# Shaping a nanobody against an archaeal DUF504 protein

A methionine on a beta strand, with a phenylalanine and a tyrosine nearby, gives this site its hydrophobic center, and charged residues lie around it. The target is a DUF504 domain-containing protein from Archaea, and the binder is a nanobody. All structures and binding effects here are computed rather than measured, and they may be mistaken.

Target sequence: MKNNEVEHVKSILKTDRTIDEIIKQIKWDPRLDERNFTVVYVDAMSPKGESEIRVSAIDKCSFKFMYVGDLMIPCRLVKEIKFKGKTVFRRKVS

Starting nanobody: EVQLVESGGGLVQAGGSLRLFCAASGFTVSDYFMAWLRQAPGKRREWVALIMTDGDTDYADSVKDRFTISRDNAKNTVSLQMNSLKPEDTAIYFCARIQIFRISLWGQGTQVTVSS

Modelled complex:
Amino acid sequence: MKNNEVEHVKSILKTDRTIDEIIKQIKWDPRLDERNFTVVYVDAMSPKGESEIRVSAIDKCSFKFMYVGDLMIPCRLVKEIKFKGKTVFRRKVS
Amino acid sequence: EVQLVESGGGLVQAGGSLRLFCAASGFTVSDYFMAWLRQAPGKRREWVALIMTDGDTDYADSVKDRFTISRDNAKNTVSLQMNSLKPEDTAIYFCARIQIFRISLWGQGTQVTVSS
């Protein structure tokens, strides 16, 4: 994957917004294909302490939660969003 | 034995109201996030309303301002007040208990049918 494609996505994505608004943009913006994006979130049950899901697997997103089948994942646990495996959004830790 | 039992479903005309109840046994509802989900024929199950342990709530956009989830700790129940009902609200409604951000227990469901 070329760095130009990642930088193009970064220029389109409005990352100064809440997590739910960023995810909604990925799902609705015709310049973006949700199948190419994943969300990394804190998951204490995972051996690495985190899990990764495709944005296309998110059924619904509110300000507080991402709803994925039987899961209701808090938006505040999101660490980063990736495009084709490369980070295009990272939550500021401090 | 832990279980959830829903009640209060039925047939109602559009614009009407219903109140659903969820009775829990074998555990205390205020110790868990509790939710209502619904499934219409041929559709995926969707989250409708959530009540958290601190009493805060979250709703699907399609039901916000029309539905209210509440908890009665003395009776160990969760309820869903449904106002301004529309035909698209027709579904089987399920009460659910959540542990570690996943549904850990389902009720049997109660049918709500909204006629035009």

Residues are numbered sequentially along each chain, not by an antibody scheme. At the start, the binder's CDR loops and framework W47 surround target M72. CDR3 forms backbone hydrogen bonds with target D70 and M72, while CDR2 meets target S62, K64, F65 and Y67. Framework R44, R45 and E46 form salt bridges with target D59, D70 and K60, respectively.

Each round swaps binder residues in the working design, the best one so far. Only a predicted improvement is carried forward.

## Round 1: I98L and I103L

With I98L and I103L, predicted binding is weaker than for the starting design. In CDR3, I98 rests against target M72, and I103 lies along target D70 with a backbone hydrogen bond. Leucine only moves a branch in each side chain, yet the variant has no reliable placement on the target. Shape may matter here, though neither swap can be singled out.

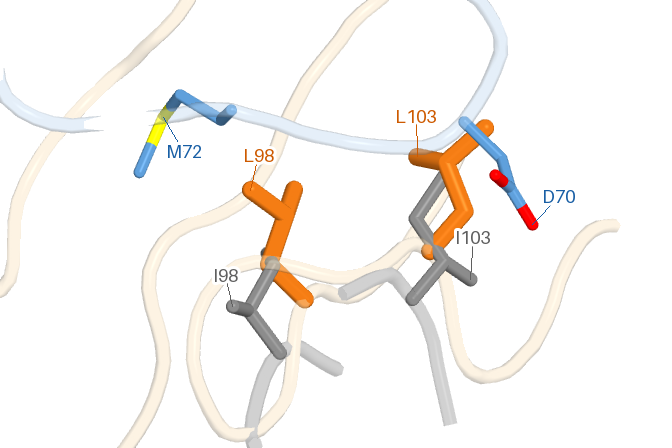
I98L and I103L near target D70 and M72, with old side chains in gray, new ones in orange and target residues in blue. In every panel, a dashed line is a polar contact in that particular model; the text counts only contacts that most of the models share.

## Round 2: F33K and L50T

Once F33K and L50T are in the sequence, affinity is expected to stay about the same. Both positions still touch target M72, lysine presumably through its hydrocarbon stem, but T50 no longer reaches target F65. Binder M52 gains contact with M72 while I98 loses it, and the E46 salt bridge disappears. The starting design stays.

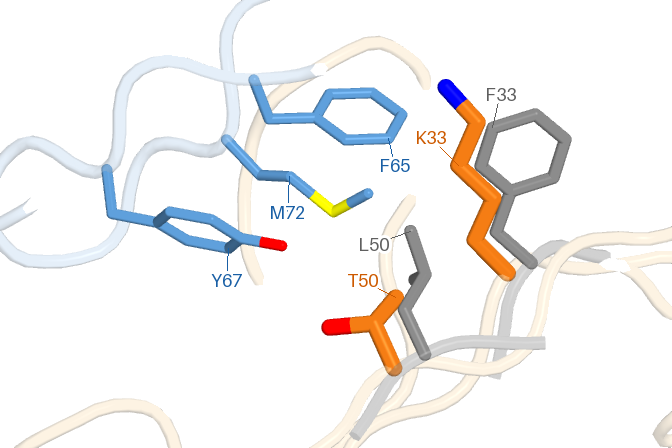
F33K and L50T beside target F65, Y67 and M72.

## Round 3: I100N and I103L

The I100N/I103L variant is predicted to be a stronger binder and becomes the working design. I100 only grazes target M45, and N100 makes no lasting contact. L103 keeps the hydrogen bond and packing with target D70, which binder R102 now also touches. Either swap could supply the gain, but leucine is evidently acceptable at 103, casting suspicion on I98L in round 1.

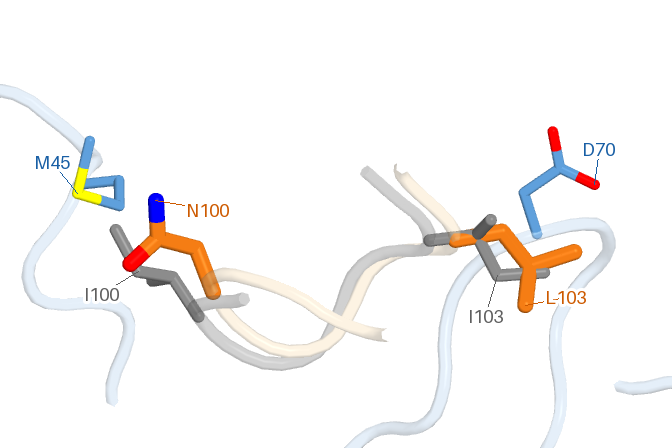
I100N and I103L with target M45 and D70.

## Round 4: I98P

Introduced into this binder, I98P is a large setback for predicted binding. Isoleucine leans on target M72, whereas the proline variant finds no dependable binding position. Proline shortens the side chain's reach and removes a backbone NH, so it may disturb both the packing and the base of CDR3.

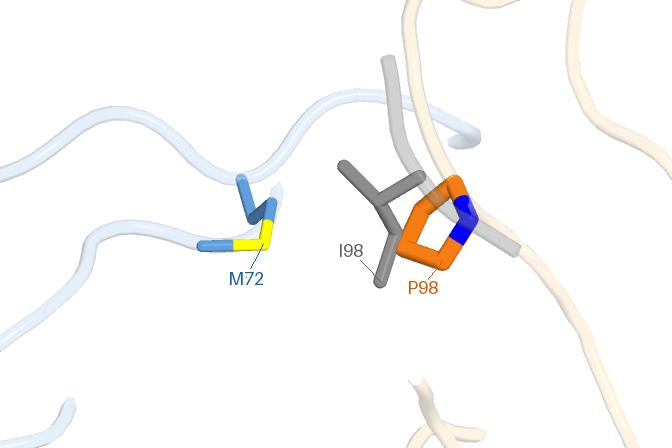
I98P near target M72, with the variant overlaid on the earlier design's pose.

## Round 5: L103Y

Computed binding for L103Y falls far below that of the working design. Leucine fits against target D70 while its backbone bonds to that residue. With tyrosine the complex cannot be placed reliably, perhaps because a rigid ring fits poorly where the backbones meet.

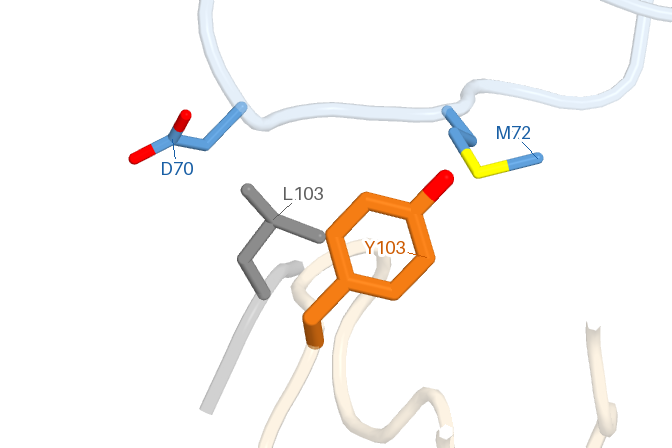
L103Y beside target D70 and M72.

## Round 6: T57S and I98R

With T57S and I98R in place, affinity is expected to be much lower. T57 in CDR2 only brushes target K64, I98 contacts target M72, and the variant's binding geometry is uncertain. A charge beside the methionine seems the likelier cause, although the swaps are not separated.

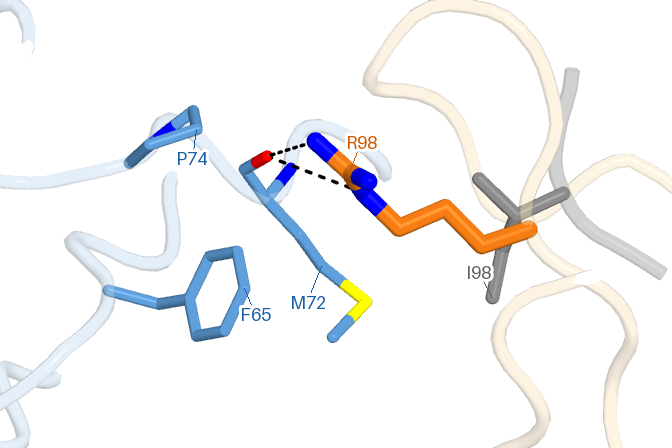
I98R among target F65, M72 and P74.

## Round 7: F33W and F101I

The F33W/F101I variant is modelled as a weaker binder than the working design. W33 touches target F65 instead of M72. I101 keeps the backbone bond to M72, but trades packing against target M72 and P74 for L71. Both side chains thus leave the methionine, which may explain the decline.

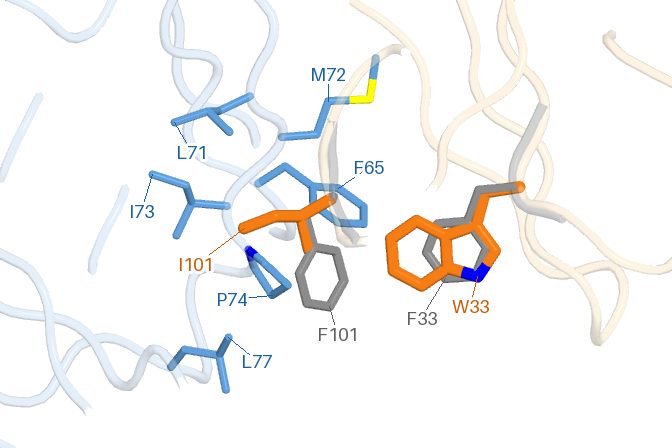
F33W and F101I around target F65, L71, M72 and P74.

## Round 8: F33Y and L50V

Together, F33Y and L50V improve predicted binding and enter the working design. Y33 in CDR1 keeps an aromatic ring against target M72. The smaller V50 in CDR2 also holds M72, while giving up target F65. These contacts do not explain the gain, and neither swap can claim it alone.

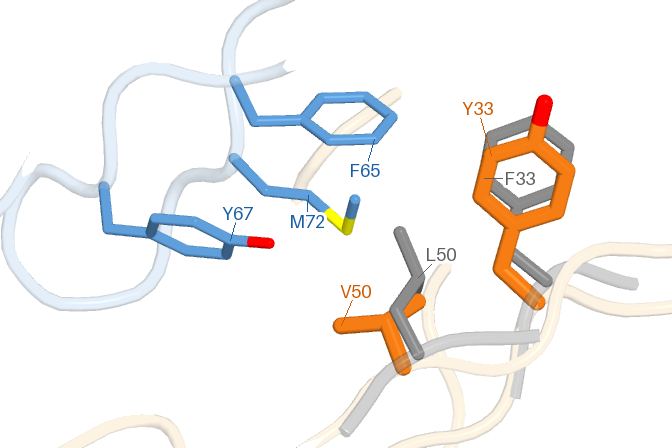
F33Y and L50V beside target F65, Y67 and M72.

## Round 9: D58W and R102M

Binding strength for D58W with R102M is computed to be far lower. D58 hydrogen-bonds to target S62 and Y67 and touches F65, while R102 lies against target D70 and L71. The variant has no trustworthy bound arrangement. Tryptophan cannot accept hydrogen bonds as aspartate does, and methionine removes a positive charge near D70, so either could be responsible.

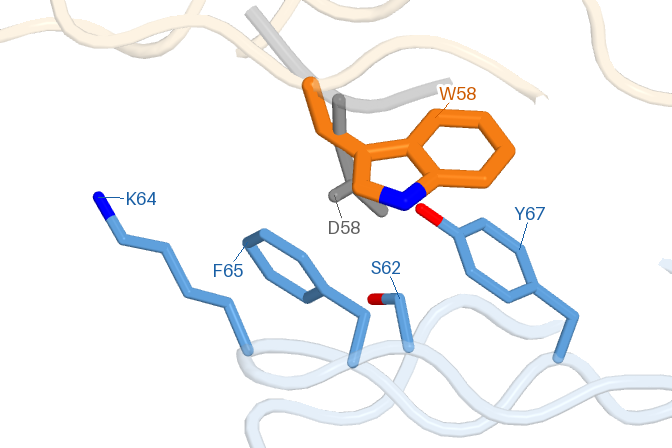
D58W among target S62, K64, F65 and Y67.

## Round 10: Y33Q and D56E

Once Y33Q and D56E are made, predicted affinity drops. Q33 still touches target M72, and E56 preserves the salt bridge to target K64. The losses lie elsewhere: a backbone hydrogen bond between binder W47 and target K60, and the packing of R102 against target D70. The swaps may shift how the binder sits.

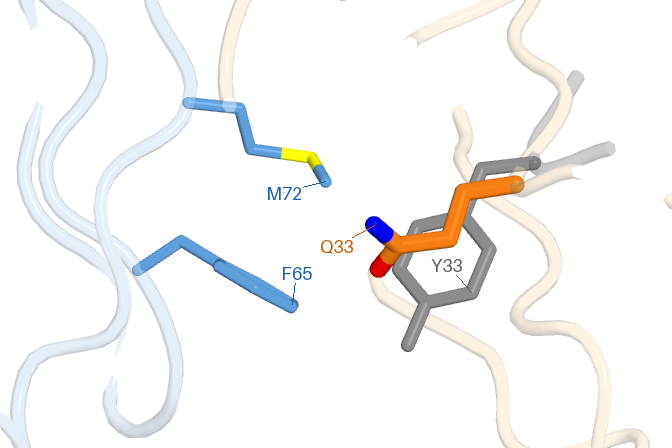
Y33Q beside target F65 and M72.

## Round 11: Y33N

The Y33N variant is predicted to bind about as well as the working design, which keeps Y33. The short asparagine makes only a glancing contact with target M72, where tyrosine sits snugly. A ring at 33 therefore appears optional.

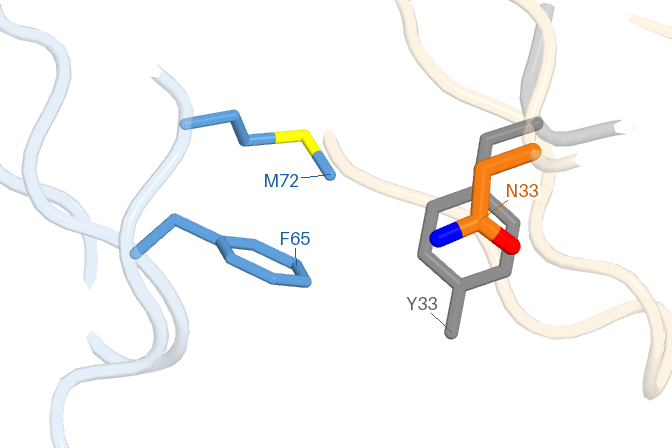
Y33N near target F65 and M72.

## Round 12: I98W and L103R

Introducing I98W and L103R is a major setback for modelled binding. The aliphatic residues against target M72 and D70 give way to much larger ones, and no convincing complex emerges. Arginine might seem a natural partner for D70, but any such benefit does not rescue this pair.

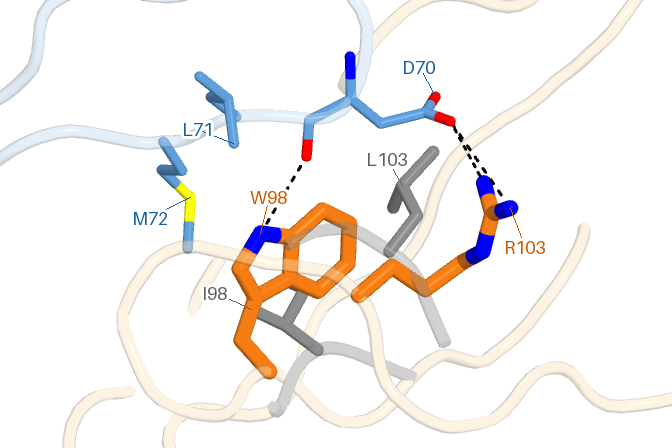
I98W and L103R along target D70, L71 and M72.

## Round 13: F101P and R102Q

Predicted binding with F101P and R102Q is far weaker. In the working design, F101 touches target P74 and L77 and bonds to the M72 backbone, while R102 contacts target D70 and L71. The variant's placement is unresolved. Proline may disrupt the backbone pairing, though the lost arginine could also contribute.

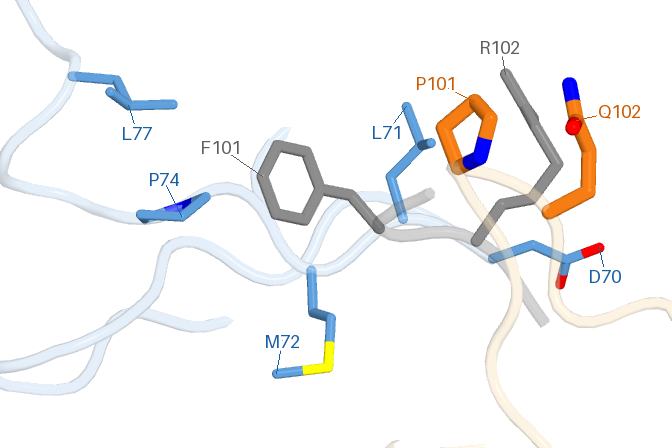
F101P and R102Q near target D70, L71, M72, P74 and L77, with the variant overlaid on the earlier design's pose.

## Round 14: F101M

With F101M, affinity is expected to rise, and the swap joins the working design. M101 keeps the backbone bond to target M72 and the contact with P74, and exchanges target L77 for I73. A flexible, unbranched side chain may follow this strand better than a ring does. The gain comes despite losing the backbone bond between binder W47 and target K60.

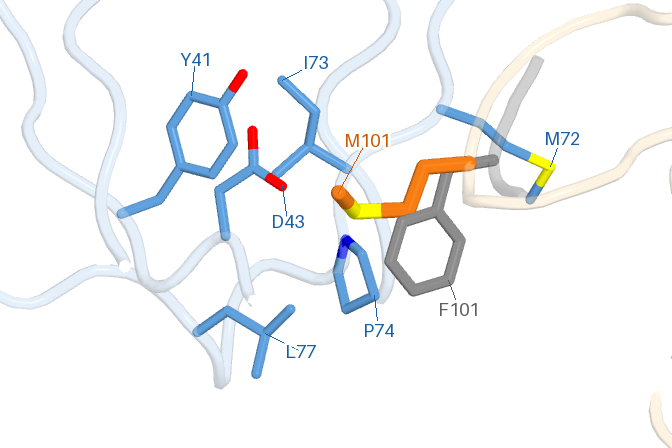
F101M among target M72, I73, P74 and L77.

## Round 15: N100G

The N100G variant is about level with the working design in predicted binding, so N100 stays. Neither residue engages the target consistently, which suggests that the asparagine side chain contributes little.

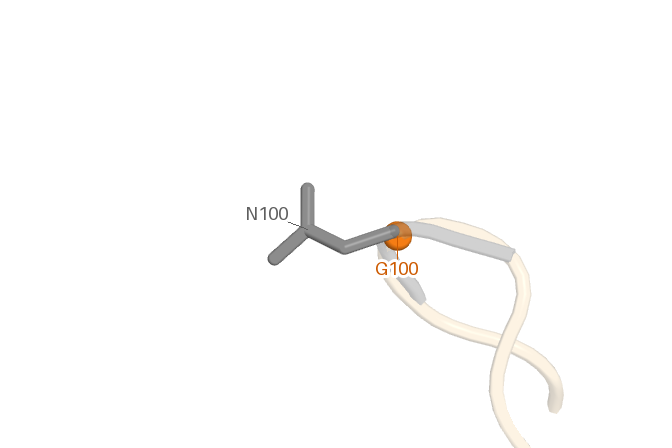
N100G, with no target residue close enough to be drawn.

## Round 16: Y33R and R102I

Combined, Y33R and R102I sharply reduce predicted binding. Y33 rests against target F65 and M72, whereas R33 only skims these and P74. I102 retains contact with target D70 and L71, and binder M52 gains M72. Since N33 is tolerated, looser packing at 33 is an unlikely sole cause. Arginine's bulk and charge there, or the charge lost beside D70, may matter more.

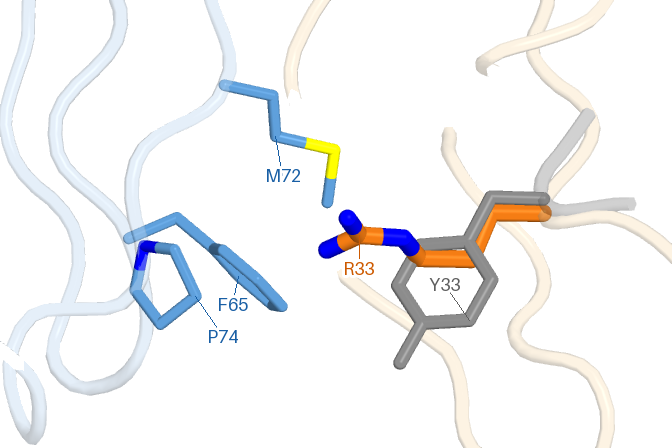
Y33R near target F65, M72 and P74.

## Round 17: Y59F

Computed binding strength for Y59F is essentially unchanged, and Y59 is kept. This binder CDR2 position has no persistent target contact with either ring, so its hydroxyl seems unimportant to the interface.

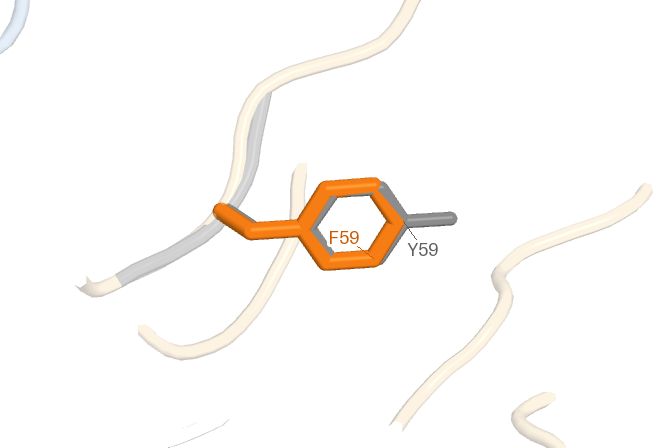
Y59F, with no target residue near enough to be shown.

## Round 18: D56P and L103K

Once D56P and L103K are present, expected affinity is far lower. Proline cannot form the D56 salt bridge to target K64, and lysine replaces the leucine against target D70. The variant cannot be positioned with any certainty, and either change could account for that.

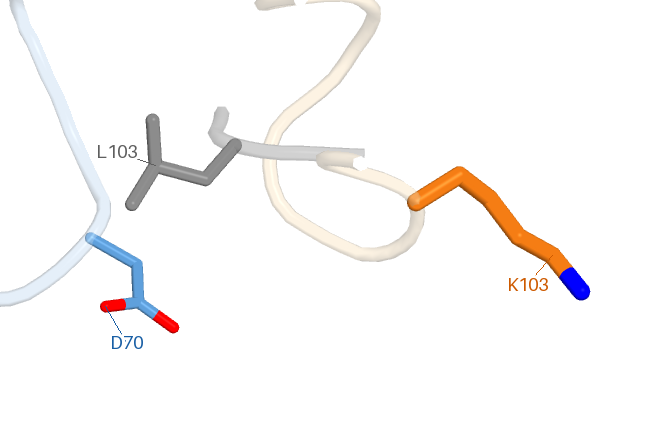
L103K beside target D70, with the variant overlaid on the earlier design's pose.

## Round 19: L103N

The L103N variant is predicted to be a much weaker binder. Asparagine is close to leucine in size and could offer the same backbone bond to target D70, yet no reliable complex forms in the model. A nonpolar side chain of suitable shape probably helps hold that pairing in place.

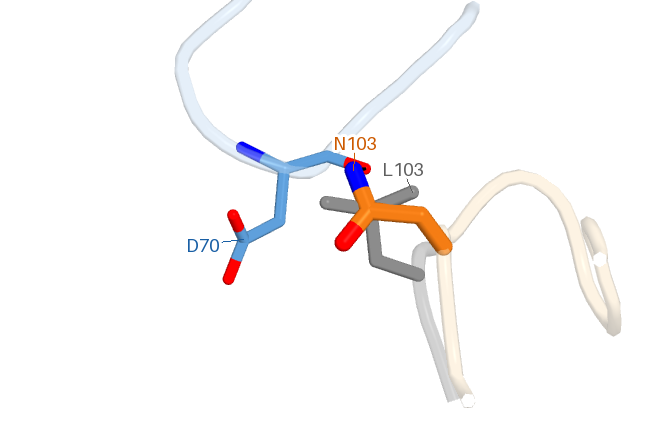
L103N beside target D70.

## What this target wants from a binder

The best design is that of round 14, carrying F33Y, L50V, I100N, F101M and I103L. It is predicted to bind far better than the start, with moderate confidence in the modelled interface.

Final nanobody: EVQLVESGGGLVQAGGSLRLFCAASGFTVSDYYMAWLRQAPGKRREWVAVIMTDGDTDYADSVKDRFTISRDNAKNTVSLQMNSLKPEDTAIYFCARIQNMRLSLWGQGTQVTVSS

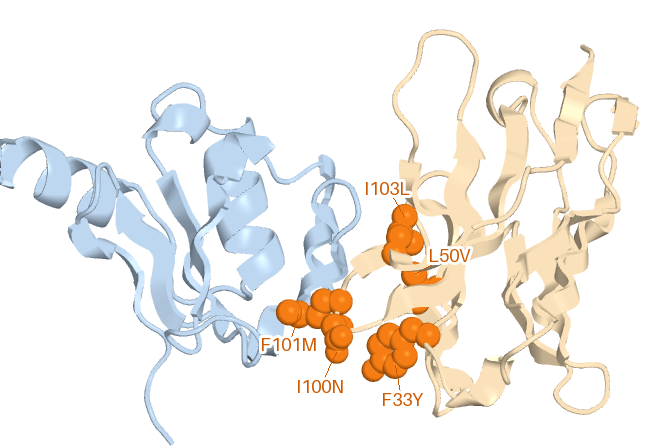
The whole final complex, with the target in pale blue, the binder in pale orange and side chains that differ from the start as orange spheres.

The predictions favor a hydrophobic cradle for target M72, built from binder Y33, W47, V50 and I98. Isoleucine is preferred at 98, where every variant with a replacement loses ground, though only proline is tried alone. They also favor CDR3 backbone bonds to target M72 and D70, supported by a flexible methionine at 101 and leucine, or the original isoleucine, at 103.

Around this core, the favored design keeps R44 and R45 opposite target D59 and D70, D56 opposite target K64, D58 bonded to target S62 and Y67, and R102 against target D70 and L71. None of these is swapped alone, so their individual worth is uncertain. Binder positions 33, 59 and 100 allow some latitude. The predictions argue against proline in the contacting part of CDR3, bulky or charged residues at 98, and aromatic, polar or charged residues at 103.